The target was a bacterial high-potential iron-sulfur protein.

Target sequence: MTDETSRRNVLRAGLGMLAGALIPARALAQQKIAQKLVQYQEKPKGPQECDNCLHFVPPASCKMVDGKINPKGWCQLYAPKPKS

Starting minibinder sequence: SKVKVAKKELEGNKKSAKDVIKKAGKGPKADDAKELEKVADNNIKTAEALEQEEQQQGGPSPEVEEAAVDLAFFAPAIKKLIDDLAS

A model of the two together, with the target as the first chain:
């Protein structure tokens, strides 16, 4: 009774969520880079510090570097924010 | 596309990391290069997922475009780190 209908409903209902082995991009967390690999330090390098870096995510995170980030820290991936 | 450009750069990063590992043999430099190779490989997988999603949707969604921007930052960053290890 349900054999043929269930198979057709699954195929119609959603691109075979079970069949496609398709991973939505949102489900794949981008792997961040370990702090040791970017020479992370908890003090600024001159005027450069995380809280004025393009990649900083307040209050204590970074888009690219893994772990807790000191806003007054620095790493070699530092990039200034675009001028507003 | 931005995703394809980033994927190509990440593939190059993976190859460069393998070269560093081969030359370094064993030690902290090789360990660091192995970690960078893994980061590059994982981001290549994200890029491939983004390409599939673009194809299925008939174009990039806002979510795919946001992820593509992040990949565009990761690719040159990983390259810089590998180049620094090789120097």
């Amino acid at each position: 009774m349900t054999d043929e209908t269930s198979r057709r409903n699954v195929l119609r209902a959603g691109l075979g969520m079970l069949a496609g082995a398709l991973i939505p991009a949102r489900a794949l967390a981008q792997q961040k880079i370990a702090q040791k690999l970017v020479q992370y330090q908890e003090k600024p390098k001159g005027p450069q510090e995380c809280d004025n870096c393009l990649h900083f995510v307040p209050p204590a995170s970074c888009k690219m570097v893994d772990g807790k980030i000191n806003p007054k820290g620095w790493c070699q991936l530092y990039a200034p924010k675009p001028k507003s | 596309s931005k995703v394809k450009v980033a994927k190509k750069e990440l593939e190059g990063n993976k190859k460069s990391a393998k070269d560093v590992i081969k030359k370094a043999g064993k030690g902290p430099k090789a360990d660091d290069a192995k970690e960078l190779e893994k980061v590059a490989d994982n981001n290549i997988k994200t890029a491939e997922a983004l390409e599939q999603e673009e194809q299925q949707q008939g174009g990039p969604s806002p979510e795919v475009e946001e992820a593509a921007v992040d990949l565009a930052f990761f690719a040159p960053a990983i390259k810089k780190l590998i180049d620094d290890l090789a120097s």

All structures and effects on binding were predicted by computation, and none was measured.

## Step 1

The binder received p.Leu50Phe and p.Asp70Glu. Leu50, in helix 2, had no stable partner, while Asp70, in helix 3, formed a salt bridge with target Lys63. Predicted affinity was essentially unchanged, so the starting design remained the baseline. Phe50 reached target Ala25 and Arg26, but Glu70 lost the bridge, possibly offsetting that gain.

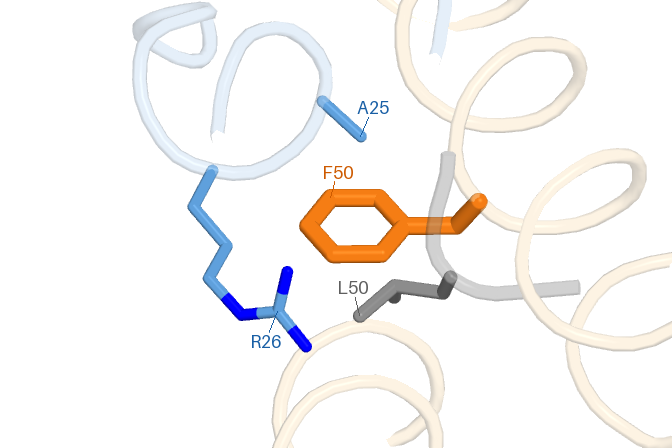
Binder p.Leu50Phe beside target Ala25 and Arg26, with the old side chain gray, the new one orange and target residues blue. These views use one predicted model apiece and draw its polar contacts as dashes; only those that persist from model to model count as bonds in the text.

## Step 2

The next edits were p.Val39Ile and p.Phe74Ile. Val39 touched target Gln31, and Phe74 covered target Gln30 through Ile33 and Met64. The calculation favored the pair, which became the baseline. Ile39 extended to target Ile33, while Ile74 kept only target Lys32 and Ile33. Branched hydrophobic side chains from both helices may have suited this loop.

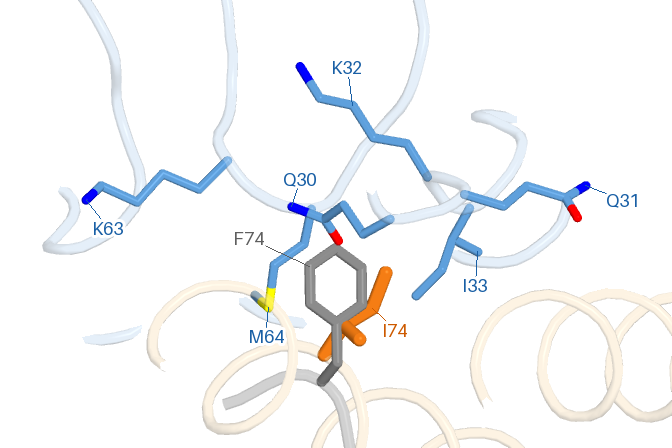
Binder p.Phe74Ile among target Gln30 through Ile33, Lys63 and Met64.

## Step 3

In helix 3, p.Ala67Val and p.Leu71Glu replaced residues that grazed target Leu28 and Gln30, respectively. Predicted affinity was lower. Both new side chains remained peripheral, so the contacts offered little explanation.

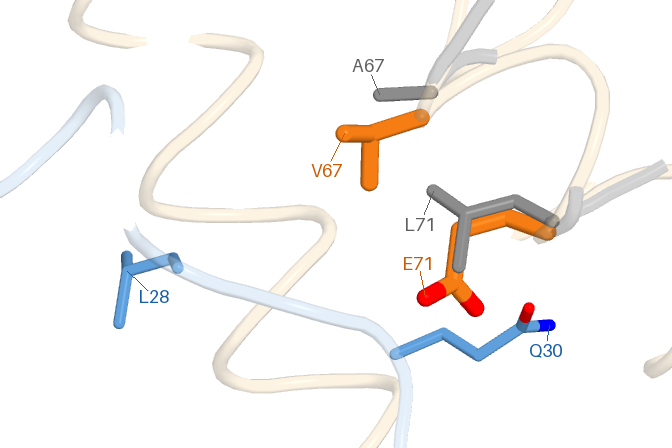
Binder p.Ala67Val and p.Leu71Glu near target Leu28 and Gln30.

## Step 4

The edits p.Leu36Val and p.Ile39Ser shortened Leu36, which rested on target Leu37, and Ile39, which met target Gln31 and Ile33. The calculation strongly disfavored them. Val36 kept its partner, but Ser39 only brushed Ile33, and binder Asn42 and Thr46 lost hydrogen bonds to target Gln31 and Ala29. Removing hydrophobic bulk probably loosened helix 2 from the loop.

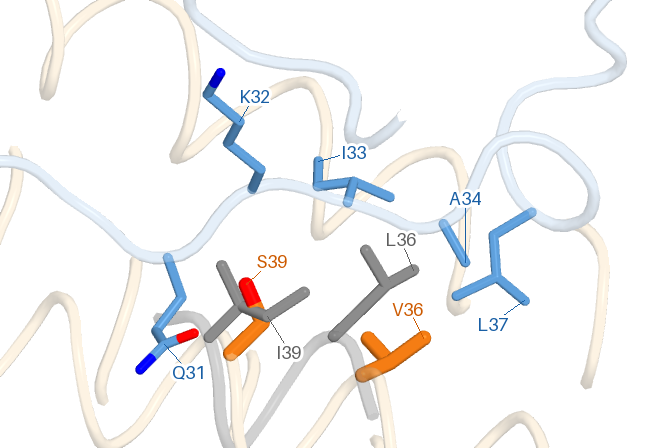
Binder p.Ile39Ser and p.Leu36Val beside target Gln31, Ile33 and Leu37.

## Step 5

This step combined p.Asp70His and p.Ile74Val. Asp70 lay against target Gln30, and Ile74 against target Lys32 and Ile33. The pair was predicted to be harmful. His70 added a hydrogen bond to the backbone of target Lys63, but Val74 lost both partners, suggesting that valine was too short.

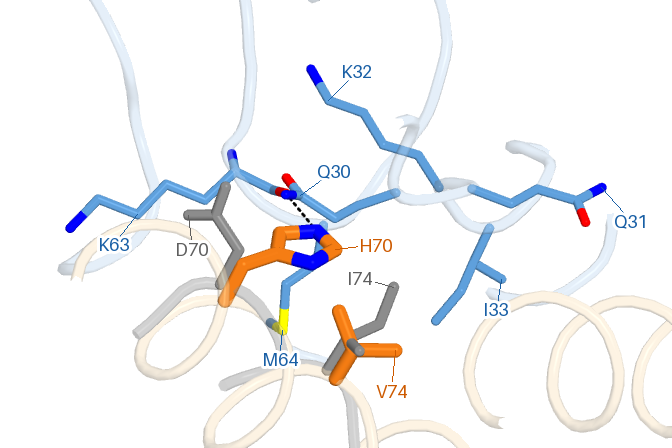
Binder p.Ile74Val and p.Asp70His with target Gln30 through Ile33, Lys63 and Met64.

## Step 6

Three edits came together: p.Glu35Arg, p.Thr46Asp and p.Leu71Glu. Glu35 paired with target Lys36, Thr46 touched target Leu28 and hydrogen-bonded to the Ala29 backbone, and Leu71 skimmed target Gln30. Predicted affinity was much lower. No reliable binding arrangement emerged, although repulsion between Arg35 and target Lys36 was one plausible cause.

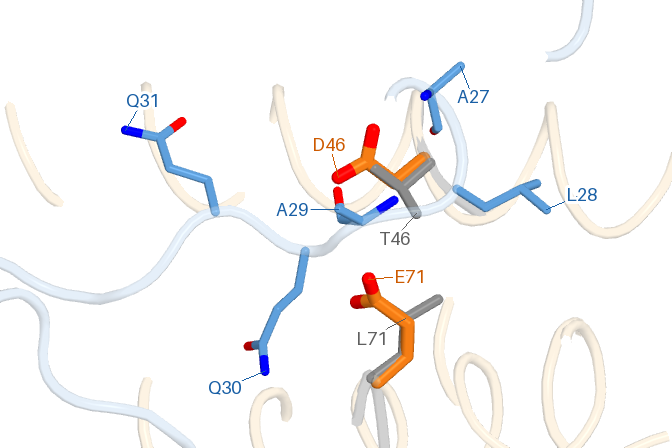
Binder p.Thr46Asp and p.Leu71Glu, superimposed on the baseline pose, near target Ala27 through Gln31.

## Step 7

Helix 2 received p.Asn43Gln and p.Ala49Glu. Asn43 contacted target Gln30 and Gln31, hydrogen-bonding to the latter's backbone, while Ala49 grazed target Ile23, Ala27 and Leu28. The variant was disfavored by the calculation. Gln43 kept the bond but no longer packed against Gln31, perhaps because it was too long, and Glu49 merely brushed target Ala25 and Arg26.

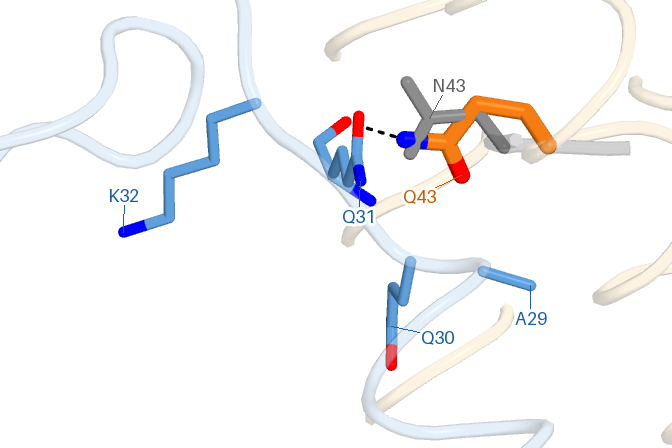
Binder p.Asn43Gln beside target Ala29 through Lys32.

## Step 8

Here p.Leu36Val accompanied p.Glu53Asp. Leu36 rested on target Leu37, and Glu53 lightly touched target Ile23. Predicted affinity fell below the baseline. Val36 still met Leu37 and Asp53 had no lasting contact, differences too small to explain the outcome clearly.

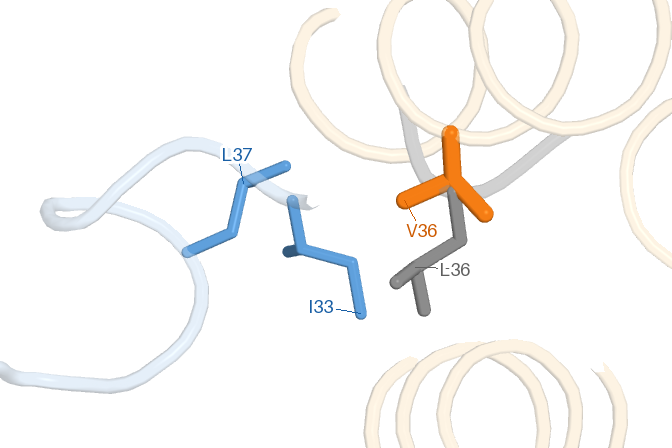
Binder p.Leu36Val near target Ile33 and Leu37.

## Step 9

The edits p.Asn43Leu and p.Asp70Pro replaced two neighbors of target Gln30, with Asn43 also bonded to target Gln31. They were predicted to be harmful. The binder shifted, gaining contacts with target Ala25 and Arg26 while its positions 42, 43 and 46 lost hydrogen bonds. Leucine's side chain cannot form such bonds, and proline may have distorted helix 3.

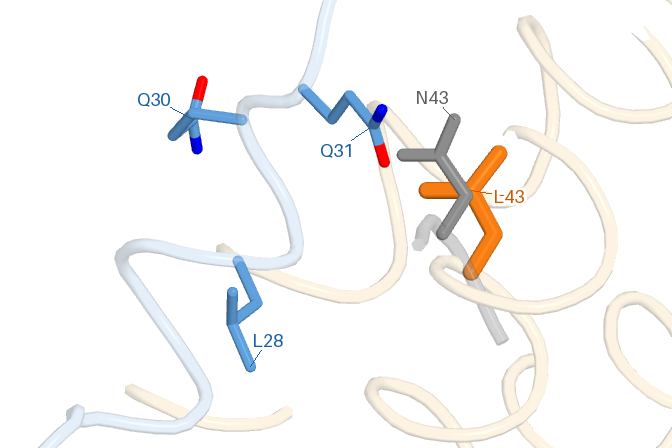
Binder p.Asn43Leu with target Leu28, Gln30 and Gln31.

## Step 10

This step introduced p.Ile39Met, p.Leu50Arg and p.Ala77Phe. Ile39 contacted target Gln31 and Ile33, Leu50 met target Leu28, and Ala77 sat against target Met64 and Leu77. The combination was strongly disfavored by the calculation. The binder could not be placed with confidence; crowding by Phe77 was a possible, but not isolated, cause.

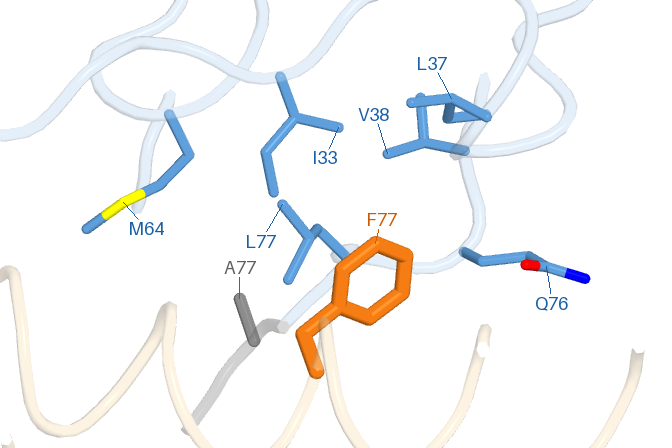
Binder p.Ala77Phe among target Ile33, Met64 and Leu77.

## Step 11

Next, p.Leu50Arg and p.Asp70Pro altered residues lying against target Leu28 and Gln30, respectively. Predicted affinity was far lower. Arg50 hydrogen-bonded to the backbone of target Ala27 and Leu28, but the binder moved, and its Asn42 and Asn43 lost packing with target Gln31. Both Pro70 variants had thus shifted, consistent with a disturbed helix.

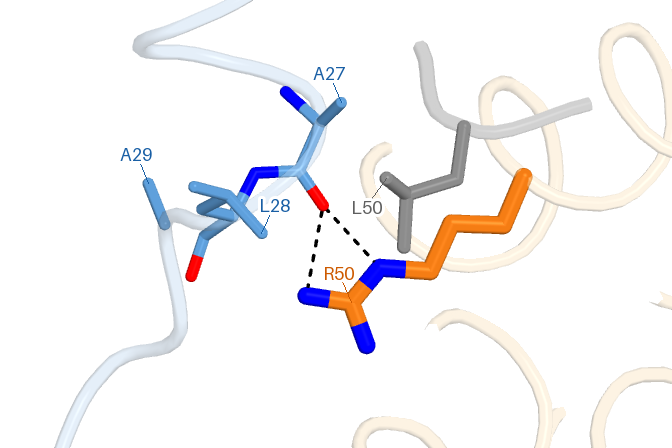
Binder p.Leu50Arg beside target Ala27, Leu28 and Ala29.

## Step 12

Both p.Ile39Glu and p.Asn43Gln changed partners of target Gln31, with Ile39 also touching target Ile33. The pair was predicted to be very harmful. Gln43 retained its backbone bond, but Glu39 made only glancing contacts, and binder Asn42 and Thr46 lost hydrogen bonds. A charge probably fitted poorly beside hydrophobic Ile33.

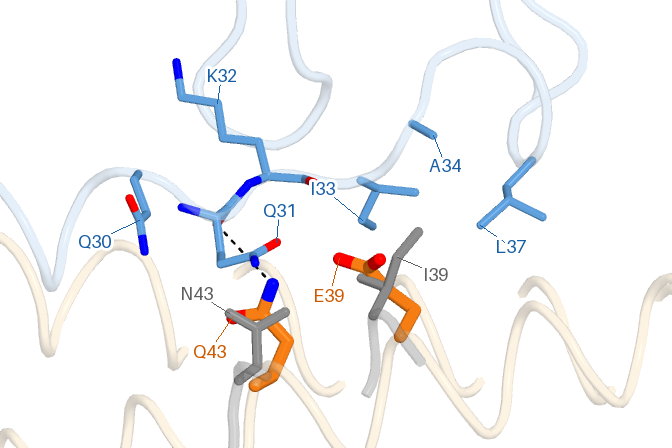
Binder p.Ile39Glu and p.Asn43Gln with target Gln30 through Ala34 and Leu37.

## Step 13

The edits were p.Glu53Ile and p.Asp70Glu. Glu53 grazed target Ile23, and Asp70 rested on target Gln30. Together they were predicted to be harmless, without displacing the baseline. Ile53 packed against target Ile23 and Leu28, but binder Ile39 and Phe73 lost target Ile33 and His55, perhaps an even exchange.

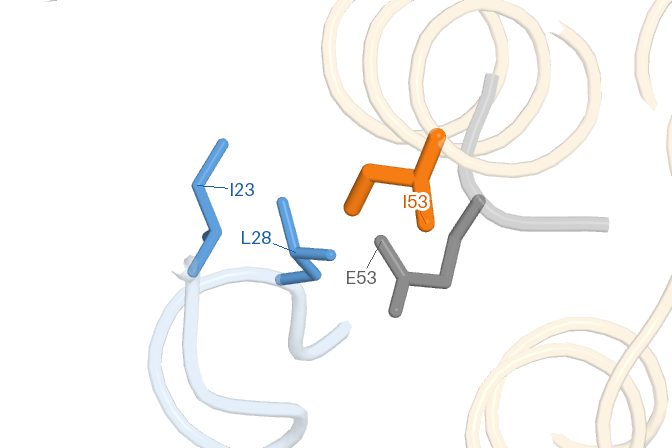
Binder p.Glu53Ile near target Ile23 and Leu28.

## Step 14

The edits p.Leu36Trp, p.Ile78Val and p.Asp84His replaced the respective partners of target Leu37, Ile33 and Gln76. The calculation disfavored this variant. Trp36 additionally reached Ile33, but Val78 scarcely touched it, and His84 lost the hydrogen bond to Gln76. These losses in helix 3 may have outweighed the added packing.

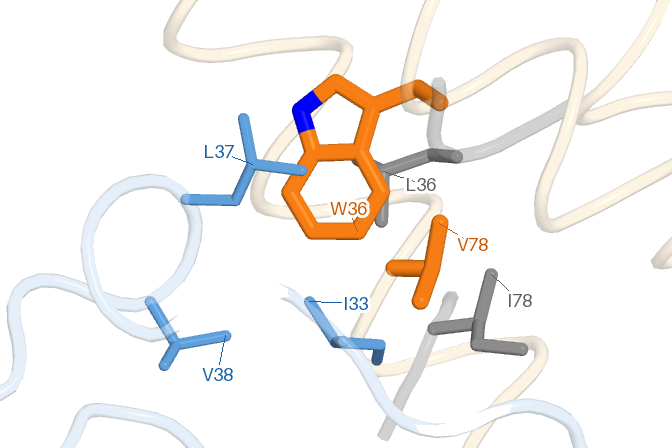
Binder p.Leu36Trp and p.Ile78Val beside target Ile33, Leu37 and Val38.

## Step 15

Two aromatic residues entered through p.Glu35Phe and p.Ala49Tyr. Glu35 bridged to target Lys36 and touched Leu37, while Ala49 skimmed target Ile23, Ala27 and Leu28. Predicted affinity dropped sharply. Phe35 kept both neighbors without the charge pairing, and Tyr49 met Ala27. Binder Asn43 and Leu50 lost packing with target Gln31 and Leu28, possibly displaced by the added bulk.

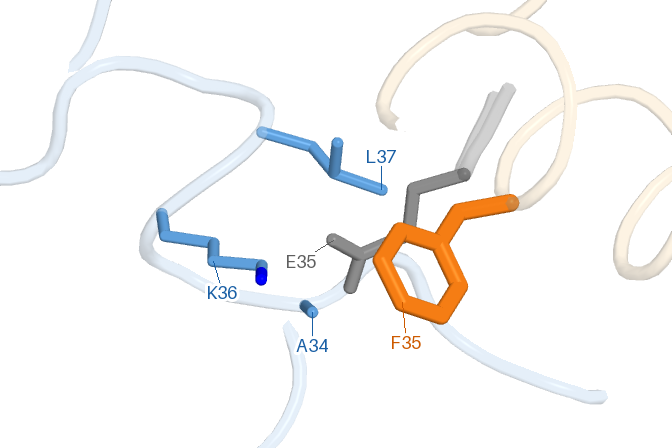
Binder p.Glu35Phe with target Ala34, Lys36 and Leu37.

## Step 16

This step joined p.Gln52Arg, p.Ala67Phe and p.Asp84Asn. Gln52 had no regular partner, Ala67 brushed target Leu28, and Asp84 hydrogen-bonded to target Gln76. Predicted affinity stayed about level, and the baseline was retained. The new residues made little or no contact, but binder Lys80 bonded to the backbone of target Gln76, perhaps compensating.

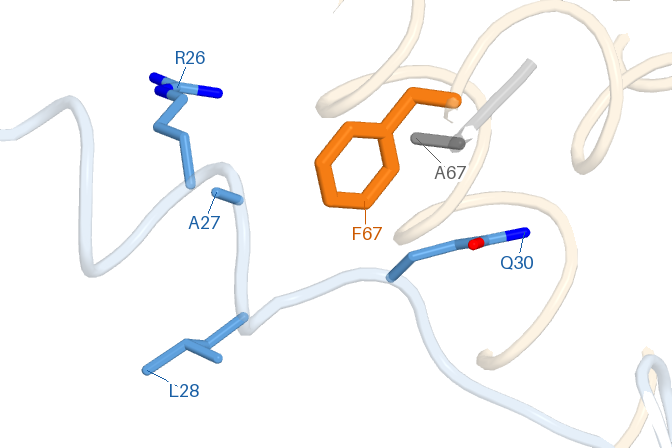
Binder p.Ala67Phe near target Arg26, Ala27, Leu28 and Gln30.

## Step 17

With p.Asn43Ser and p.Ala49Trp, the edits fell on Asn43, bonded to the backbone of target Gln31, and Ala49, loosely adjoining target Ile23, Ala27 and Leu28. Predicted affinity was lower. Ser43 bonded to target Gln30 instead, and Trp49 found no stable partner. Serine may have lacked the reach of asparagine.

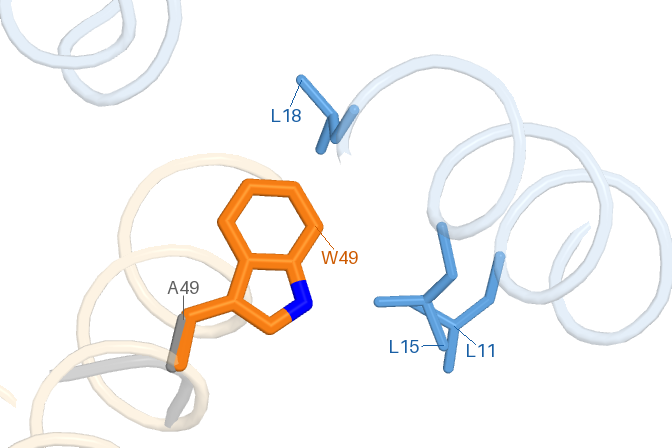
Binder p.Ala49Trp with target Leu11, Leu15 and Leu18, the old binder superimposed on the new pose.

## Step 18

The binder received p.Asp32Glu, p.Leu36Phe and p.Phe73Leu. Asp32 paired with target Lys36 and, like Leu36, touched target Leu37, while Phe73 lay against target His55. The edits were predicted to be helpful and entered the baseline. Leu73 moved onto target Lys63 and Met64, and Phe36 kept Leu37, although binder positions 32 and 35 lost their salt bridges. Better hydrophobic fit was plausible, but no single edit could be credited.

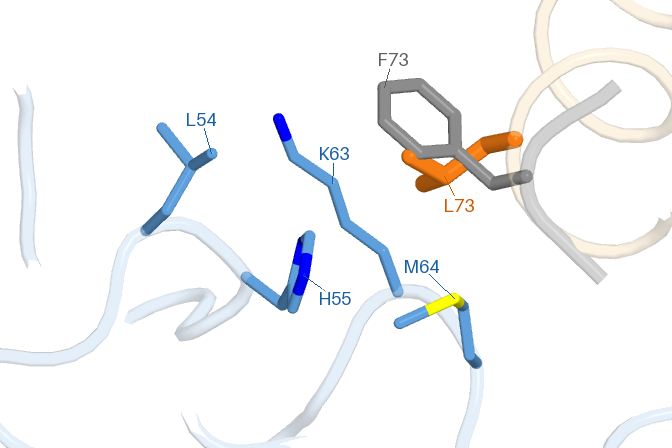
Binder p.Phe73Leu among target Leu54, His55, Lys63 and Met64.

## Step 19

In helix 2, p.Glu37Tyr and p.Glu53Gln replaced Glu37, which had no persistent target contact, and Glu53, which grazed target Ile23. Predicted affinity was higher, and this variant became the baseline. The contacts were unchanged and did not explain the gain; reduced negative charge was one possibility.

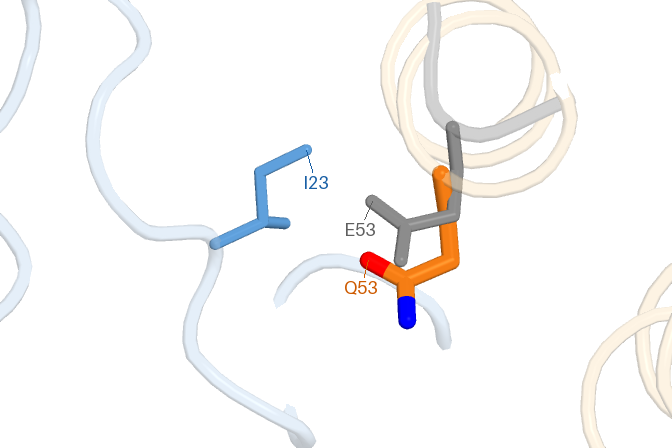
Binder p.Glu53Gln beside target Ile23.

## The resulting design

The best design came from step 19 and had much higher predicted affinity than the start. It carried p.Asp32Glu, p.Leu36Phe, p.Glu37Tyr, p.Val39Ile, p.Glu53Gln, p.Phe73Leu and p.Phe74Ile.

Final sequence: SKVKVAKKELEGNKKSAKDVIKKAGKGPKADEAKEFYKIADNNIKTAEALEQQEQQQGGPSPEVEEAAVDLALIAPAIKKLIDDLAS

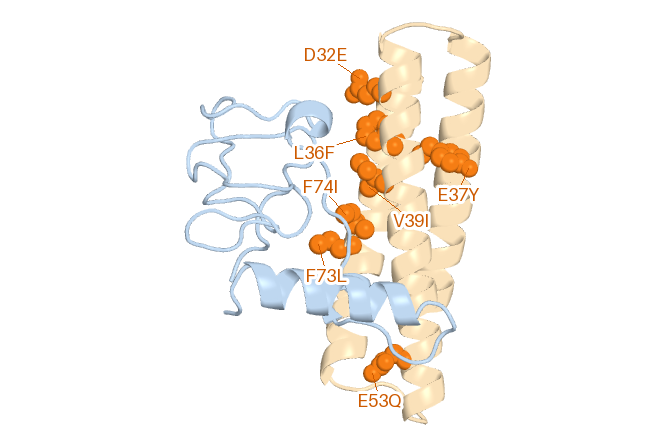
The final complex, with the target pale blue, the binder pale orange and side chains differing from the start as orange spheres.

Because edits always came in groups, preferences at single positions remained inferences. The predictions favored hydrophobic packing around target Ile33, supplied by binder Ile39, Ile74, Ile78 and Leu81. Around this center, binder Phe36 met target Leu37, binder Leu50 met target Leu28, and binder Leu73 and the small Ala77 covered target Met64.

They also favored neutral polar side chains along the target loop, with binder Asn42 and Asn43 hydrogen-bonding to target Gln31, and binder Thr46 to the backbone of target Ala29. Binder Asp70 and Asp84 bonded to target Gln30 and Gln76 but tolerated conservative replacement, and the salt bridges appeared dispensable. The calculation disfavored binders that shortened positions 36, 74 or 78, replaced Glu35, Ile39 or Asn43, enlarged Ala49 or Ala77, or carried Asp46, Arg50, Pro70 or Glu71.